# Designing an antibody Fv against alkylmercury lyase

The target is alkylmercury lyase from Sinomonas, possibly a single domain of it.

Target sequence: MRFPPTIHVLYIEDCPNWEGALRLARDAAWSAGAAEVDVLATEVSTPQQAAQLGFAGSPTILVAGRDPFPGVRSPALKCRVFQTSGGPSGLPDRGQLVQAIRTAIAA

Starting Fv, numbered sequentially along each chain: VH: EVQLQESGPGLVKPSETLSLTCTVSGFADTMSAVSWVRQPPGKGLEWLGVMHFNGEARYNSVFKSRLTISKDNSKNQVSLKLSSVTAADTAVYYCARFRASTGAGGYWGQGTLVTVSS VL: DIVLTQSPDSLAVSLGERATINCRASESVYDSRVNGLHWFQQKPGQPPKLLIYRASNRYSGIPDRFSGSGSRTDFTLTISSLQAEDVAVYYCHQRFLGKSTFGGGTKVEIK

Co-folded model of the target and the binder:
Amino acid sequence: MRFPPTIHVLYIEDCPNWEGALRLARDAAWSAGAAEVDVLATEVSTPQQAAQLGFAGSPTILVAGRDPFPGVRSPALKCRVFQTSGGPSGLPDRGQLVQAIRTAIAA
Amino acid sequence: EVQLQESGPGLVKPSETLSLTCTVSGFADTMSAVSWVRQPPGKGLEWLGVMHFNGEARYNSVFKSRLTISKDNSKNQVSLKLSSVTAADTAVYYCARFRASTGAGGYWGQGTLVTVSS
Amino acid sequence: DIVLTQSPDSLAVSLGERATINCRASESVYDSRVNGLHWFQQKPGQPPKLLIYRASNRYSGIPDRFSGSGSRTDFTLTISSLQAEDVAVYYCHQRFLGKSTFGGGTKVEIK
């Protein structure tokens, strides 16, 4: 791929962790060698938007258009819980996100 | 249209617990994150904490040891409890929803004065 | 918690003159591509009202004389031509990691 992949954070403003997801995505992109990647953020306000954008709860982090984390995609507007090495969390494992970005760069 | 209304006693005795309720209307149920903000007479705004949509509360570190925010989804209410009050806790208390990141506006209740007095 | 420091604490400006209010954050708390600092106006006996969101965007119905600028840690609210109805206290506000803070406020008066 000629350019680093797009990273897109989908969020509900009223959920607590989307700012942390933006920070995490930028840190992970830096660690993956994609420091120039643009991290986009889009608020999800309706179930229709959620379905169209591939939302899986707030935050959803898409790497090259795909959600690298296990979860049920749903039009429901909800805050997300990730399964991490440290147990349930409002943010995913940093290492898993770094690896997802590296995989997308190699494609 | 989002509306927030504070309710609760206007007078609280020192060492007791200040207890307020914010009733939220104009949304389909529980979508709103609700913050509590206070303003002592003649002083600035102090953010106390928030009840997020998922039921998780976050607190200003200064107040964390005395402060509990809770939610009743069936009544669309968010409650504030501040324990061990003193005269320094006399203030106008607001509940508010900050939608500033999207430009949908800031929604504030009218505020309720709580006086801590013997 | 993030500390927002406003300056000055109070400001007296002649009608039609420019008022400038500064807000400094104790650390860069925003995504560098999304400014999350907001400005509120509070008149006596009223709750605060949103003026400027994300540093530079006027909320619906806010007159053009209000403008905001800045990024990272240093932010400015400008009233280009002060009107009588602009006498108020102005607060900066930010949200980061699910928490918020307000600046200490700046009282704007007519000289």
């Amino acid at each position: 791929m000629r350019f680093p992949p797009t990273i897109h954070v989908l969020y509900i403003e009223d959920c607590p962790n989307w700012e942390g997801a933006l920070r995490l995505a930028r840190d992970a992109a830096w660690s993956a060698g994609a420091a120039e990647v643009d991290v986009l953020a889009t608020e999800v306000s309706t179930p229709q938007q959620a379905a169209q954008l591939g939302f899986a709860g707030s935050p959803t982090i898409l790497v090259a258009g795909r959600d690298p984390f296990p979860g049920v995609r749903s039009p429901a507007l909800k805050c997300r819980v990730f399964q991490t090495s440290g147990g349930p969390s409002g943010l995913p494992d940093r290492g898993q996100l770094v690896q997802a970005i590296r995989t997308a760069i190699a494609a | 249209e989002v509306q927030l209304q504070e309710s609760g006693p206007g007078l609280v005795k020192p060492s007791e617990t200040l207890s307020l309720t914010c009733t939220v209307s104009g949304f389909a149920d529980t979508m709103s994150a609700v913050s509590w903000v206070r303003q002592p007479p003649g002083k600035g705004l102090e953010w106390l904490g928030v009840m997020h949509f998922n039921g998780e509360a976050r607190y200003n570190s200064v107040f964390k040891s005395r402060l509990t925010i809770s939610k009743d989804n069936s009544k669309n209410q968010v409650s504030l409890k501040l324990s061990s009050v003193t005269a320094a806790d006399t203030a106008v208390y607001y509940c508010a929803r900050f939608r500033a990141s999207t430009g949908a506006g800031g929604y504030w209740g009218q505020g309720t004065l709580v006086t801590v007095s013997s | 918690d993030i500390v927002l420091t406003q300056s000055p604490d109070s400001l007296a400006v002649s009608l039609g003159e420019r008022a400038t209010i500064n807000c400094r954050a104790s650390e860069s708390v925003y995504d560098s591509r999304v400014n999350g600092l907001h400005w509120f106006q509070q008149k006596p006996g009223q709750p605060p009202k949103l003026l400027i969101y994300r540093a530079s965007n006027r909320y619906s119905g806010i007159p053009d004389r209000f403008s905001g600028s800045g990024s990272r840690t240093d932010f400015t609210l400008t009233i280009s031509s002060l009107q009588a109805e602009d006498v108020a206290v102005y607060y900066c506000h930010q949200r980061f990691l699910g928490k918020s803070t307000f600046g200490g406020g700046t009282k704007v008066e007519i000289k």

Every structure here, and every gain or loss in binding, is a computed estimate and has not been measured.

## The CDRs facing the target's Glu13–Arg26 stretch

What's the verdict on VH Phe53Lys/VH Arg58Gln/VL Arg95Ile? Unfavourable, with much weaker predicted binding. In the starting design, VH Phe53 lies against target Asp14, Cys15, Leu77 and Cys79, and VH Arg58 hydrogen-bonds to target Asn17. VL Arg95 forms a salt bridge with target Glu19 and hydrogen-bonds to the backbone of Glu13 and Cys15.

The mutant cannot be placed reliably on the target. A charge in a largely nonpolar patch could be costly, as could losing either arginine, but these effects cannot be separated. The start remains the working design.

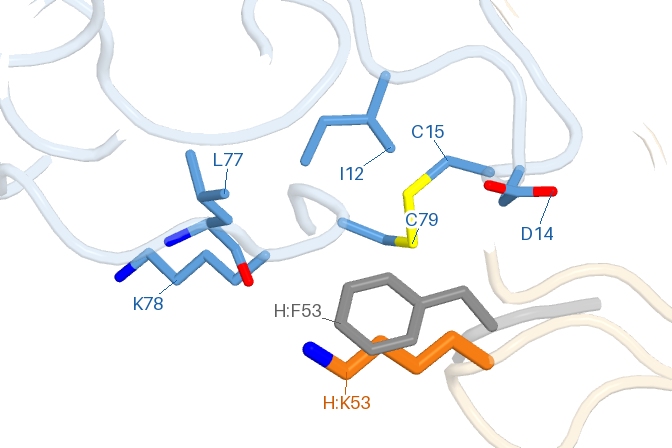
VH Phe53Lys, overlaid on the earlier pose near target Asp14, Cys15, Leu77 and Cys79, with the old side chain gray, the new one orange and the target's residues blue. In every panel, a dashed line is a polar contact in that particular model; the description keeps to bonds found in a majority of the models.

Does VL Asp31Glu retain, exceed or fall short of the working design's binding? It is predicted to fall far short. In CDR-L1, Asp31 rests against target Arg26 and forms a salt bridge with it. Glutamate keeps the charge and adds just one methylene, yet no dependable pose emerges. The contacts do not explain so large a drop.

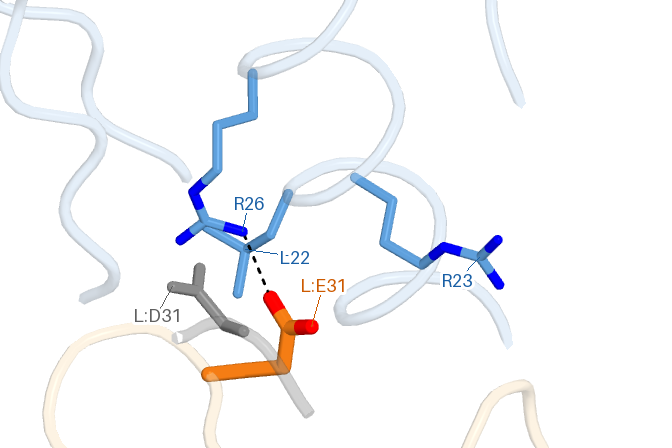
VL Asp31Glu with target Leu22, Arg23 and Arg26.

How does VH Asn54Val/Arg97Lys/Arg99His stack up against the working design? Far behind it in predicted binding. VH Asn54 sits on target Pro16 and Cys79. In CDR-H3, Arg97 pairs with target Asp14, while Arg99 pairs with Glu13, Asp14 and Glu43. Lysine offers fewer hydrogen-bonding directions than arginine, and histidine is shorter and mostly neutral, so this acidic cluster may be left poorly matched. With the mutant's position uncertain and valine arriving too, that is only an inference.

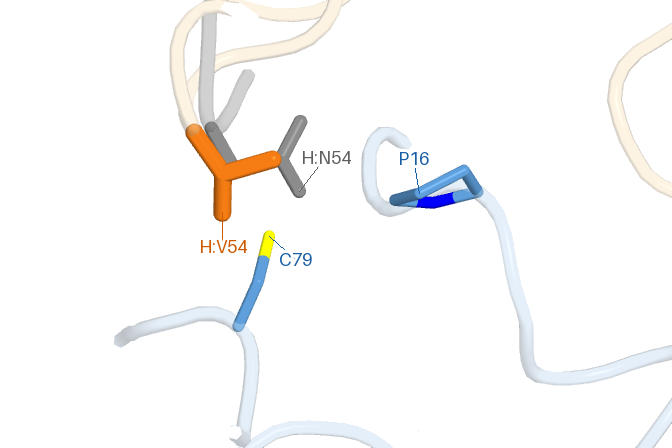
VH Asn54Val, overlaid on the earlier pose beside target Pro16 and Cys79.

What's the verdict on VL Gly36Arg? Unfavourable: computed binding drops sharply, and the complex has no well-defined arrangement. Gly36, in CDR-L1, makes no lasting contact with the target, so a lost interaction is not the explanation. Arginine may crowd its neighbours or disturb a backbone shape that suits glycine.

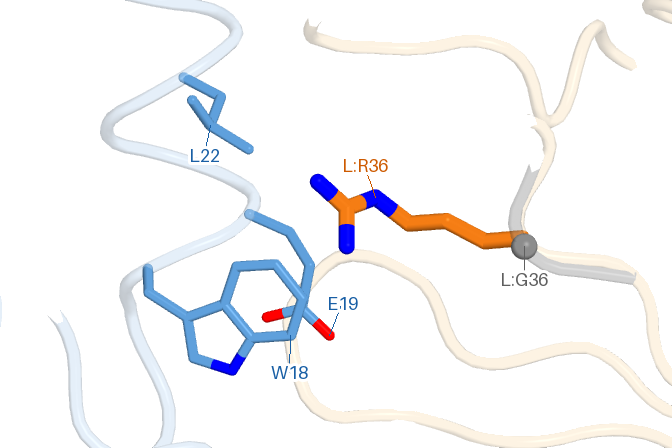
VL Gly36Arg, overlaid on the earlier pose near target Trp18, Glu19 and Leu22.

Does VH Ala33Val/VL Arg33Gly/VL Leu97Ile retain, exceed or fall short of the working design's binding? It falls well short in the prediction, with no trustworthy pose. VH Ala33 sits against target Asp14 and hydrogen-bonds to it through its backbone, where a branched valine might not fit. VL Arg33 lies near the like-charged target Arg26, and VL Leu97 only grazes target Pro16, Glu19, Gly20 and Arg23. Any relief from removing that repulsion is hidden in the combined result.

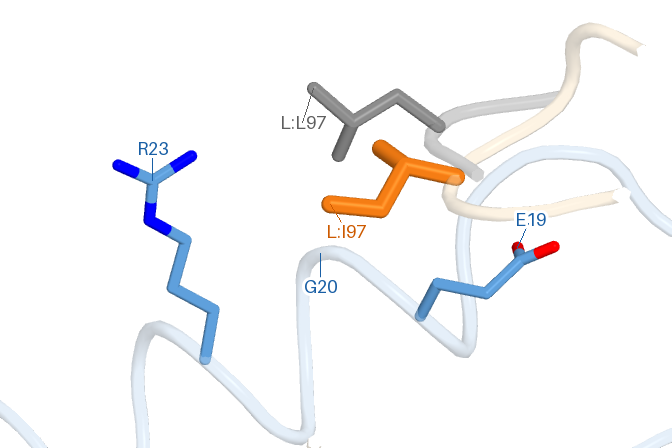
VL Leu97Ile, overlaid on the earlier pose with target Glu19, Gly20 and Arg23.

How does VH Ser32Thr/Asn54Asp/Arg99Phe stack up against the working design? Modelled binding is far behind, and the Fv's placement is unresolved. VH Ser32 only brushes target Asp14. Aspartate brings a charge to the site on target Pro16 and Cys79, while phenylalanine cannot replace the salt bridges from VH Arg99 to the acidic cluster. Either could hurt, though neither is isolated here.

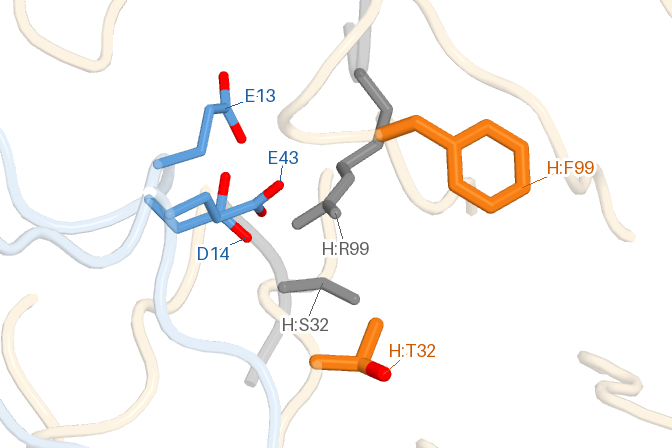
VH Arg99Phe and Ser32Thr with target Glu13, Asp14 and Glu43.

What's the verdict on VL Asp31Pro/Arg33Tyr/Arg95Tyr? Unfavourable, with far weaker binding expected and no credible pose. The swaps remove the repulsion between VL Arg33 and target Arg26, but also the charges that pair VL Asp31 with Arg26 and VL Arg95 with target Glu19. Proline may additionally constrain CDR-L1. The blame cannot be divided among them.

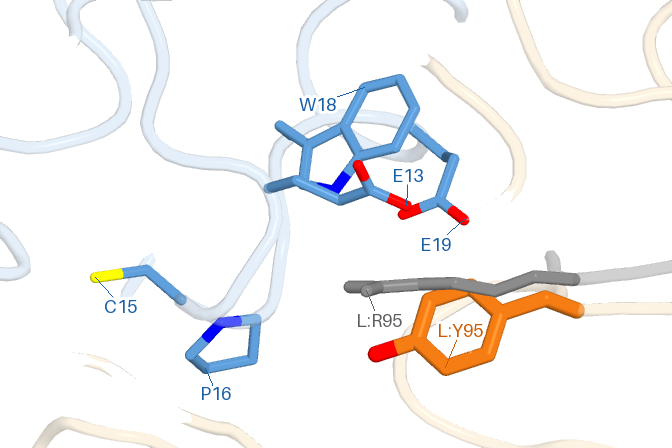
VL Arg95Tyr with target Glu13, Cys15, Pro16, Trp18 and Glu19.

Does VH Ala33Lys retain, exceed or fall short of the working design's binding? It falls far short, by prediction. A positive charge near target Asp14 sounds attractive, but alanine already sits right against that residue, and the mutant finds no convincing pose. Limited room in CDR-H1 would fit both this result and the earlier mutant containing valine here. The start is still the working design.

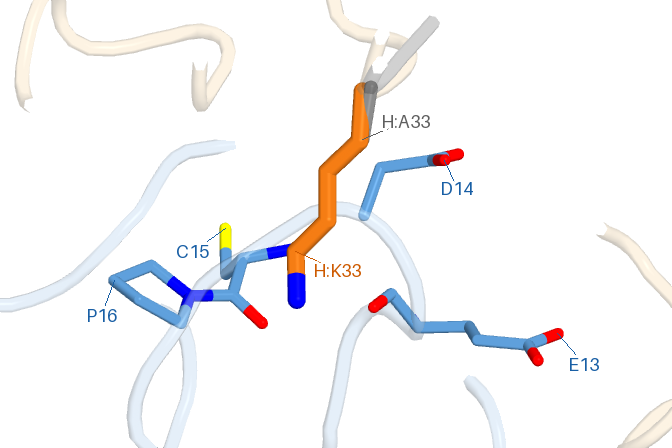
VH Ala33Lys, overlaid on the earlier pose beside target Glu13, Asp14, Cys15 and Pro16.

## CDR-H2 and CDR-L1

How does VH His52Phe/VL Asp31Glu/VL Ser32Ala stack up against the working design? Ahead of it in predicted binding, so all three swaps carry forward. VH His52 hydrogen-bonds to the backbone of target Asp14 and touches Pro16. Phenylalanine gives up that bond and lays a nonpolar ring against Cys15 and Pro16. VL Glu31 keeps the salt bridge to target Arg26 and also reaches Leu22. VL Ala32 nestles against target Leu22 and Leu40, where serine had no steady contact.

Elsewhere, VH Glu56 meets target Pro16, VL Arg33 meets target Leu40, and the VL Gly98 backbone hydrogen-bonds to target Glu19, while VH Phe53 leaves target Cys15. Better nonpolar packing is a plausible reason for the gain, but no single swap can claim it. Asp31Glu fared very badly alone, so either its effect depends on context or its companions outweigh it.

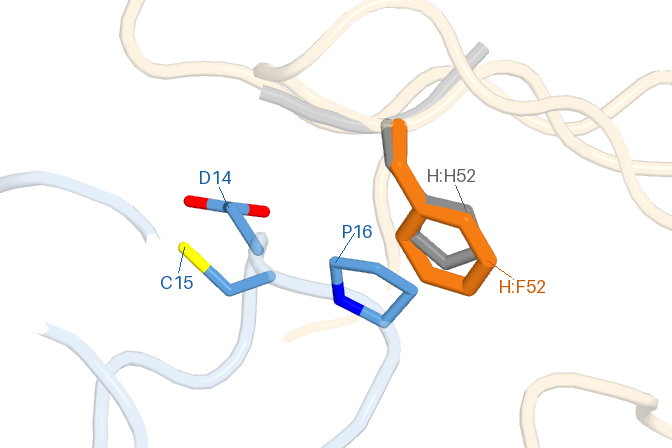
VH His52Phe with target Asp14, Cys15 and Pro16.

What's the verdict on VH Phe53Met? Favourable: predicted binding improves, and this mutant becomes the working design. Methionine preserves the backbone-to-backbone hydrogen bond with target Asp14 and the packing on Asp14 and Cys79, and it restores contact with Cys15. VH Arg58 also gains a hydrogen bond to the backbone of target Pro16. A flexible, uncharged side chain probably fits beside the new VH Phe52 better than a second rigid ring does.

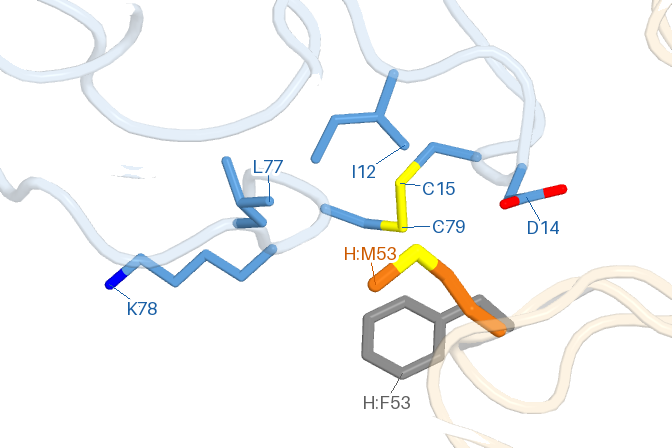
VH Phe53Met with target Asp14, Cys15, Leu77 and Cys79.

## The CDR3 loops and the target's glutamates

Does VH Met31Arg/VH Thr102Tyr/VL Arg95Phe retain, exceed or fall short of the working design's binding? It is predicted to fall short. VH Met31 packs against target Leu77, whereas arginine only skims Leu77 and Asp14. VH Thr102 hydrogen-bonds to target Glu13 and rests on Glu13 and Glu43, but tyrosine merely grazes Glu43. VL Phe95 loses arginine's salt bridge, backbone hydrogen bonds and packing on target Trp18, keeping only a faint touch on Glu19.

New hydrogen bonds from VH Ser101 to target Glu43 and from VL Arg54 to target Tyr11 apparently do not compensate. All three swapped positions lose contact, so none can be singled out.

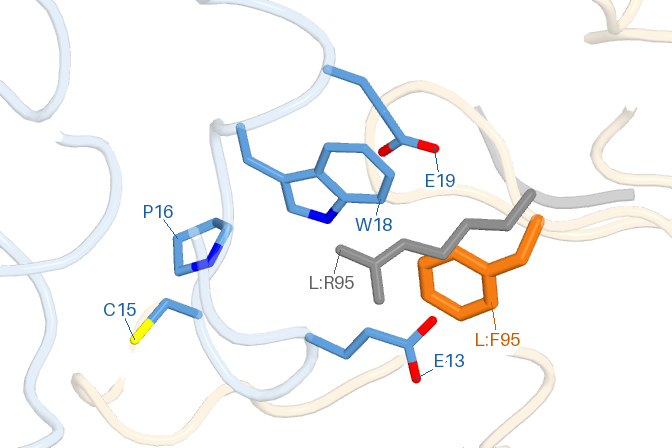
VL Arg95Phe with target Glu13, Cys15, Trp18 and Glu19.

How does VL Arg95Asp stack up against the working design? Far behind it in computed binding. Reversing the charge turns the attraction to target Glu19 into repulsion and removes the hydrogen bonds to the backbone of Glu13 and Cys15. VL Gly98 also loses its bond to Glu19. VL Arg54 gains a salt bridge with target Glu13, but this seems a poor substitute.

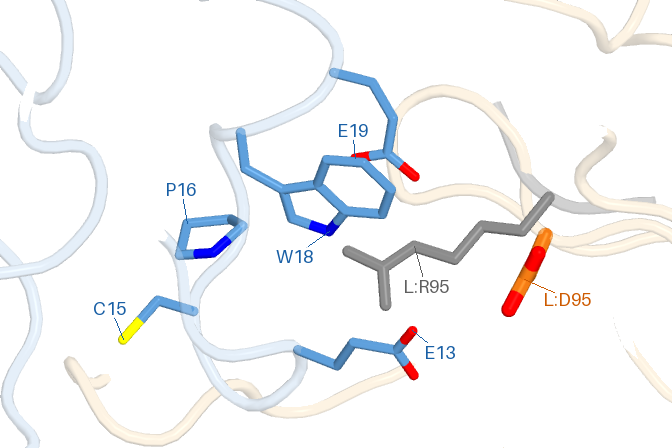
VL Arg95Asp with target Glu13, Cys15, Trp18 and Glu19.

What's the verdict on VL Arg95Tyr alone? Unfavourable, with much weaker modelled binding. Tyrosine makes only glancing contact with target Glu19. VH Met53 also slips off target Cys15 and VH Thr102 off target Glu43, although VH Ala100 and Ser101 gain hydrogen bonds. Since an uncharged replacement also does badly, repulsion cannot be the whole story at this position. Arginine's reach, positive charge and hydrogen-bond donors probably matter together.

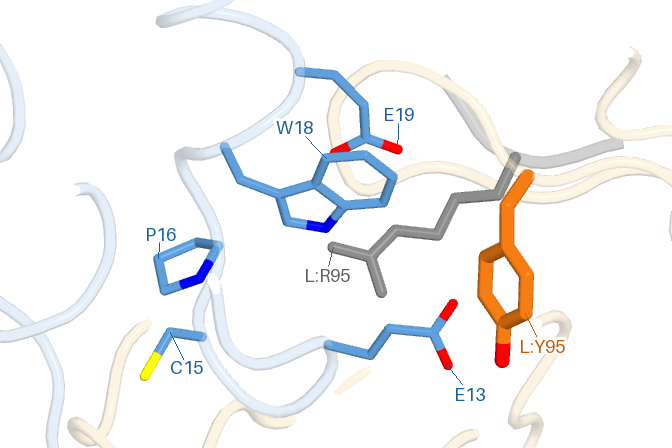
VL Arg95Tyr with target Glu13, Cys15, Trp18 and Glu19.

Does VL Ala32Trp/Arg95Ile/Gly98His retain, exceed or fall short of the working design's binding? The prediction has it falling far short. Compared with alanine, VL Trp32 keeps target Leu22 but trades Leu40 for Arg26, and VL Glu31 loses Leu22. VL His98 retains glycine's backbone bond to target Glu19, adds one to the backbone of Asn17, and packs along Pro16 to Glu19. VL Ile95, however, scarcely reaches Glu19. The drop is consistent with the other replacements of VL Arg95, and it leaves the individual worth of tryptophan and histidine unknown.

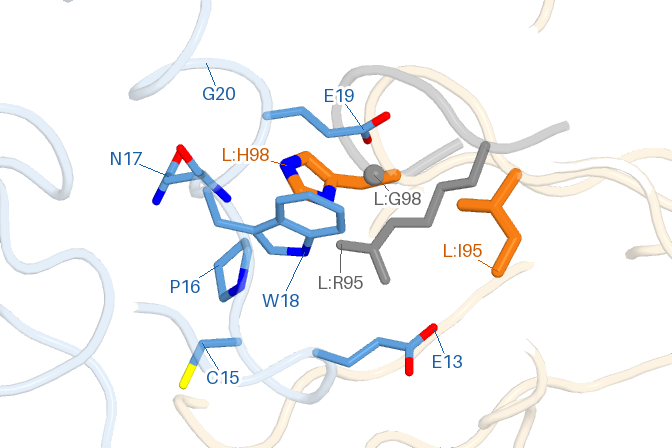
VL Gly98His and Arg95Ile with target Glu13 and the stretch from Cys15 to Gly20.

## CDR-H2 beside the target's Pro16 and Cys79

How does VH Asn54Met stack up against the working design? Far behind it in predicted binding. Methionine touches target Pro16 and Cys79 just as asparagine does, so the direct contacts do not explain the loss. Elsewhere, VH Phe52 gains target Asp14, but VH Glu56 and Arg58 lose their contacts with target Pro16, and VH Ser101 loses its backbone bond to target Glu13. Asparagine may help hold the shape of CDR-H2, which would also fit the mutants containing valine or aspartate here.

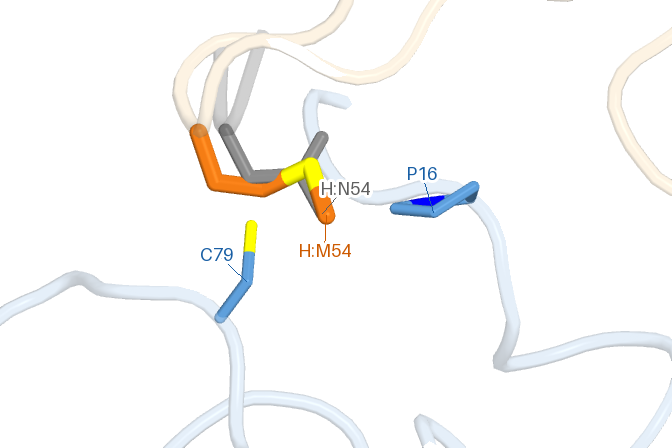
VH Asn54Met with target Pro16 and Cys79.

## What this target wants from a binder

The best design carries VH His52Phe/Phe53Met and VL Asp31Glu/Ser32Ala. Its interface is modelled with confidence, and its predicted binding is far better than the start's.

Final sequence: VH: EVQLQESGPGLVKPSETLSLTCTVSGFADTMSAVSWVRQPPGKGLEWLGVMFMNGEARYNSVFKSRLTISKDNSKNQVSLKLSSVTAADTAVYYCARFRASTGAGGYWGQGTLVTVSS VL: DIVLTQSPDSLAVSLGERATINCRASESVYEARVNGLHWFQQKPGQPPKLLIYRASNRYSGIPDRFSGSGSRTDFTLTISSLQAEDVAVYYCHQRFLGKSTFGGGTKVEIK

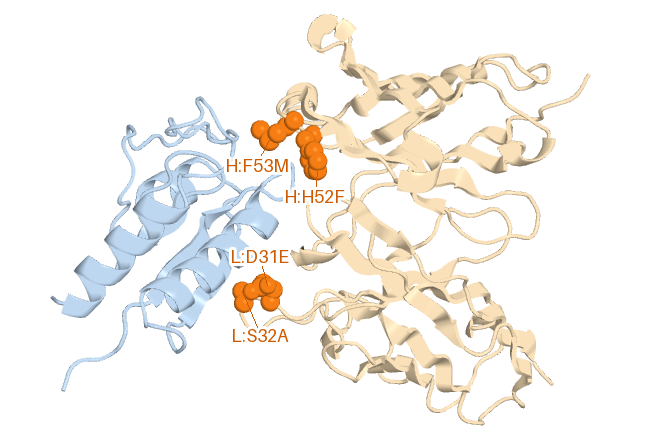
The whole final complex, with the target pale blue, the binder pale orange and the side chains that differ from the start as orange spheres.

The predictions favour arginines facing the target's acidic residues. The clearest case is VL Arg95, which pairs with target Glu19 and bonds to the backbone of Glu13 and Cys15. VH Arg97 serves target Asp14 and VH Arg99 serves Glu13 and Glu43, though both were changed only in combinations. The small hydroxyl side chains of VH Ser101 and Thr102 add hydrogen bonds to target Glu13.

Around these charges, the predictions favour close nonpolar packing: VH Phe52 and Met53 over target Cys15, Pro16 and Cys79, VH Met31 on target Leu77, and VL Ala32 on target Leu22 and Leu40. An acidic side chain at VL position 31 meets target Arg26, with glutamate supported only alongside its companion swaps.

They argue against replacing VL Arg95 with an acidic, aromatic or aliphatic residue, against enlarging VH Ala33 or VL Gly36, and against changing VH Asn54, even to a side chain that keeps the same contacts.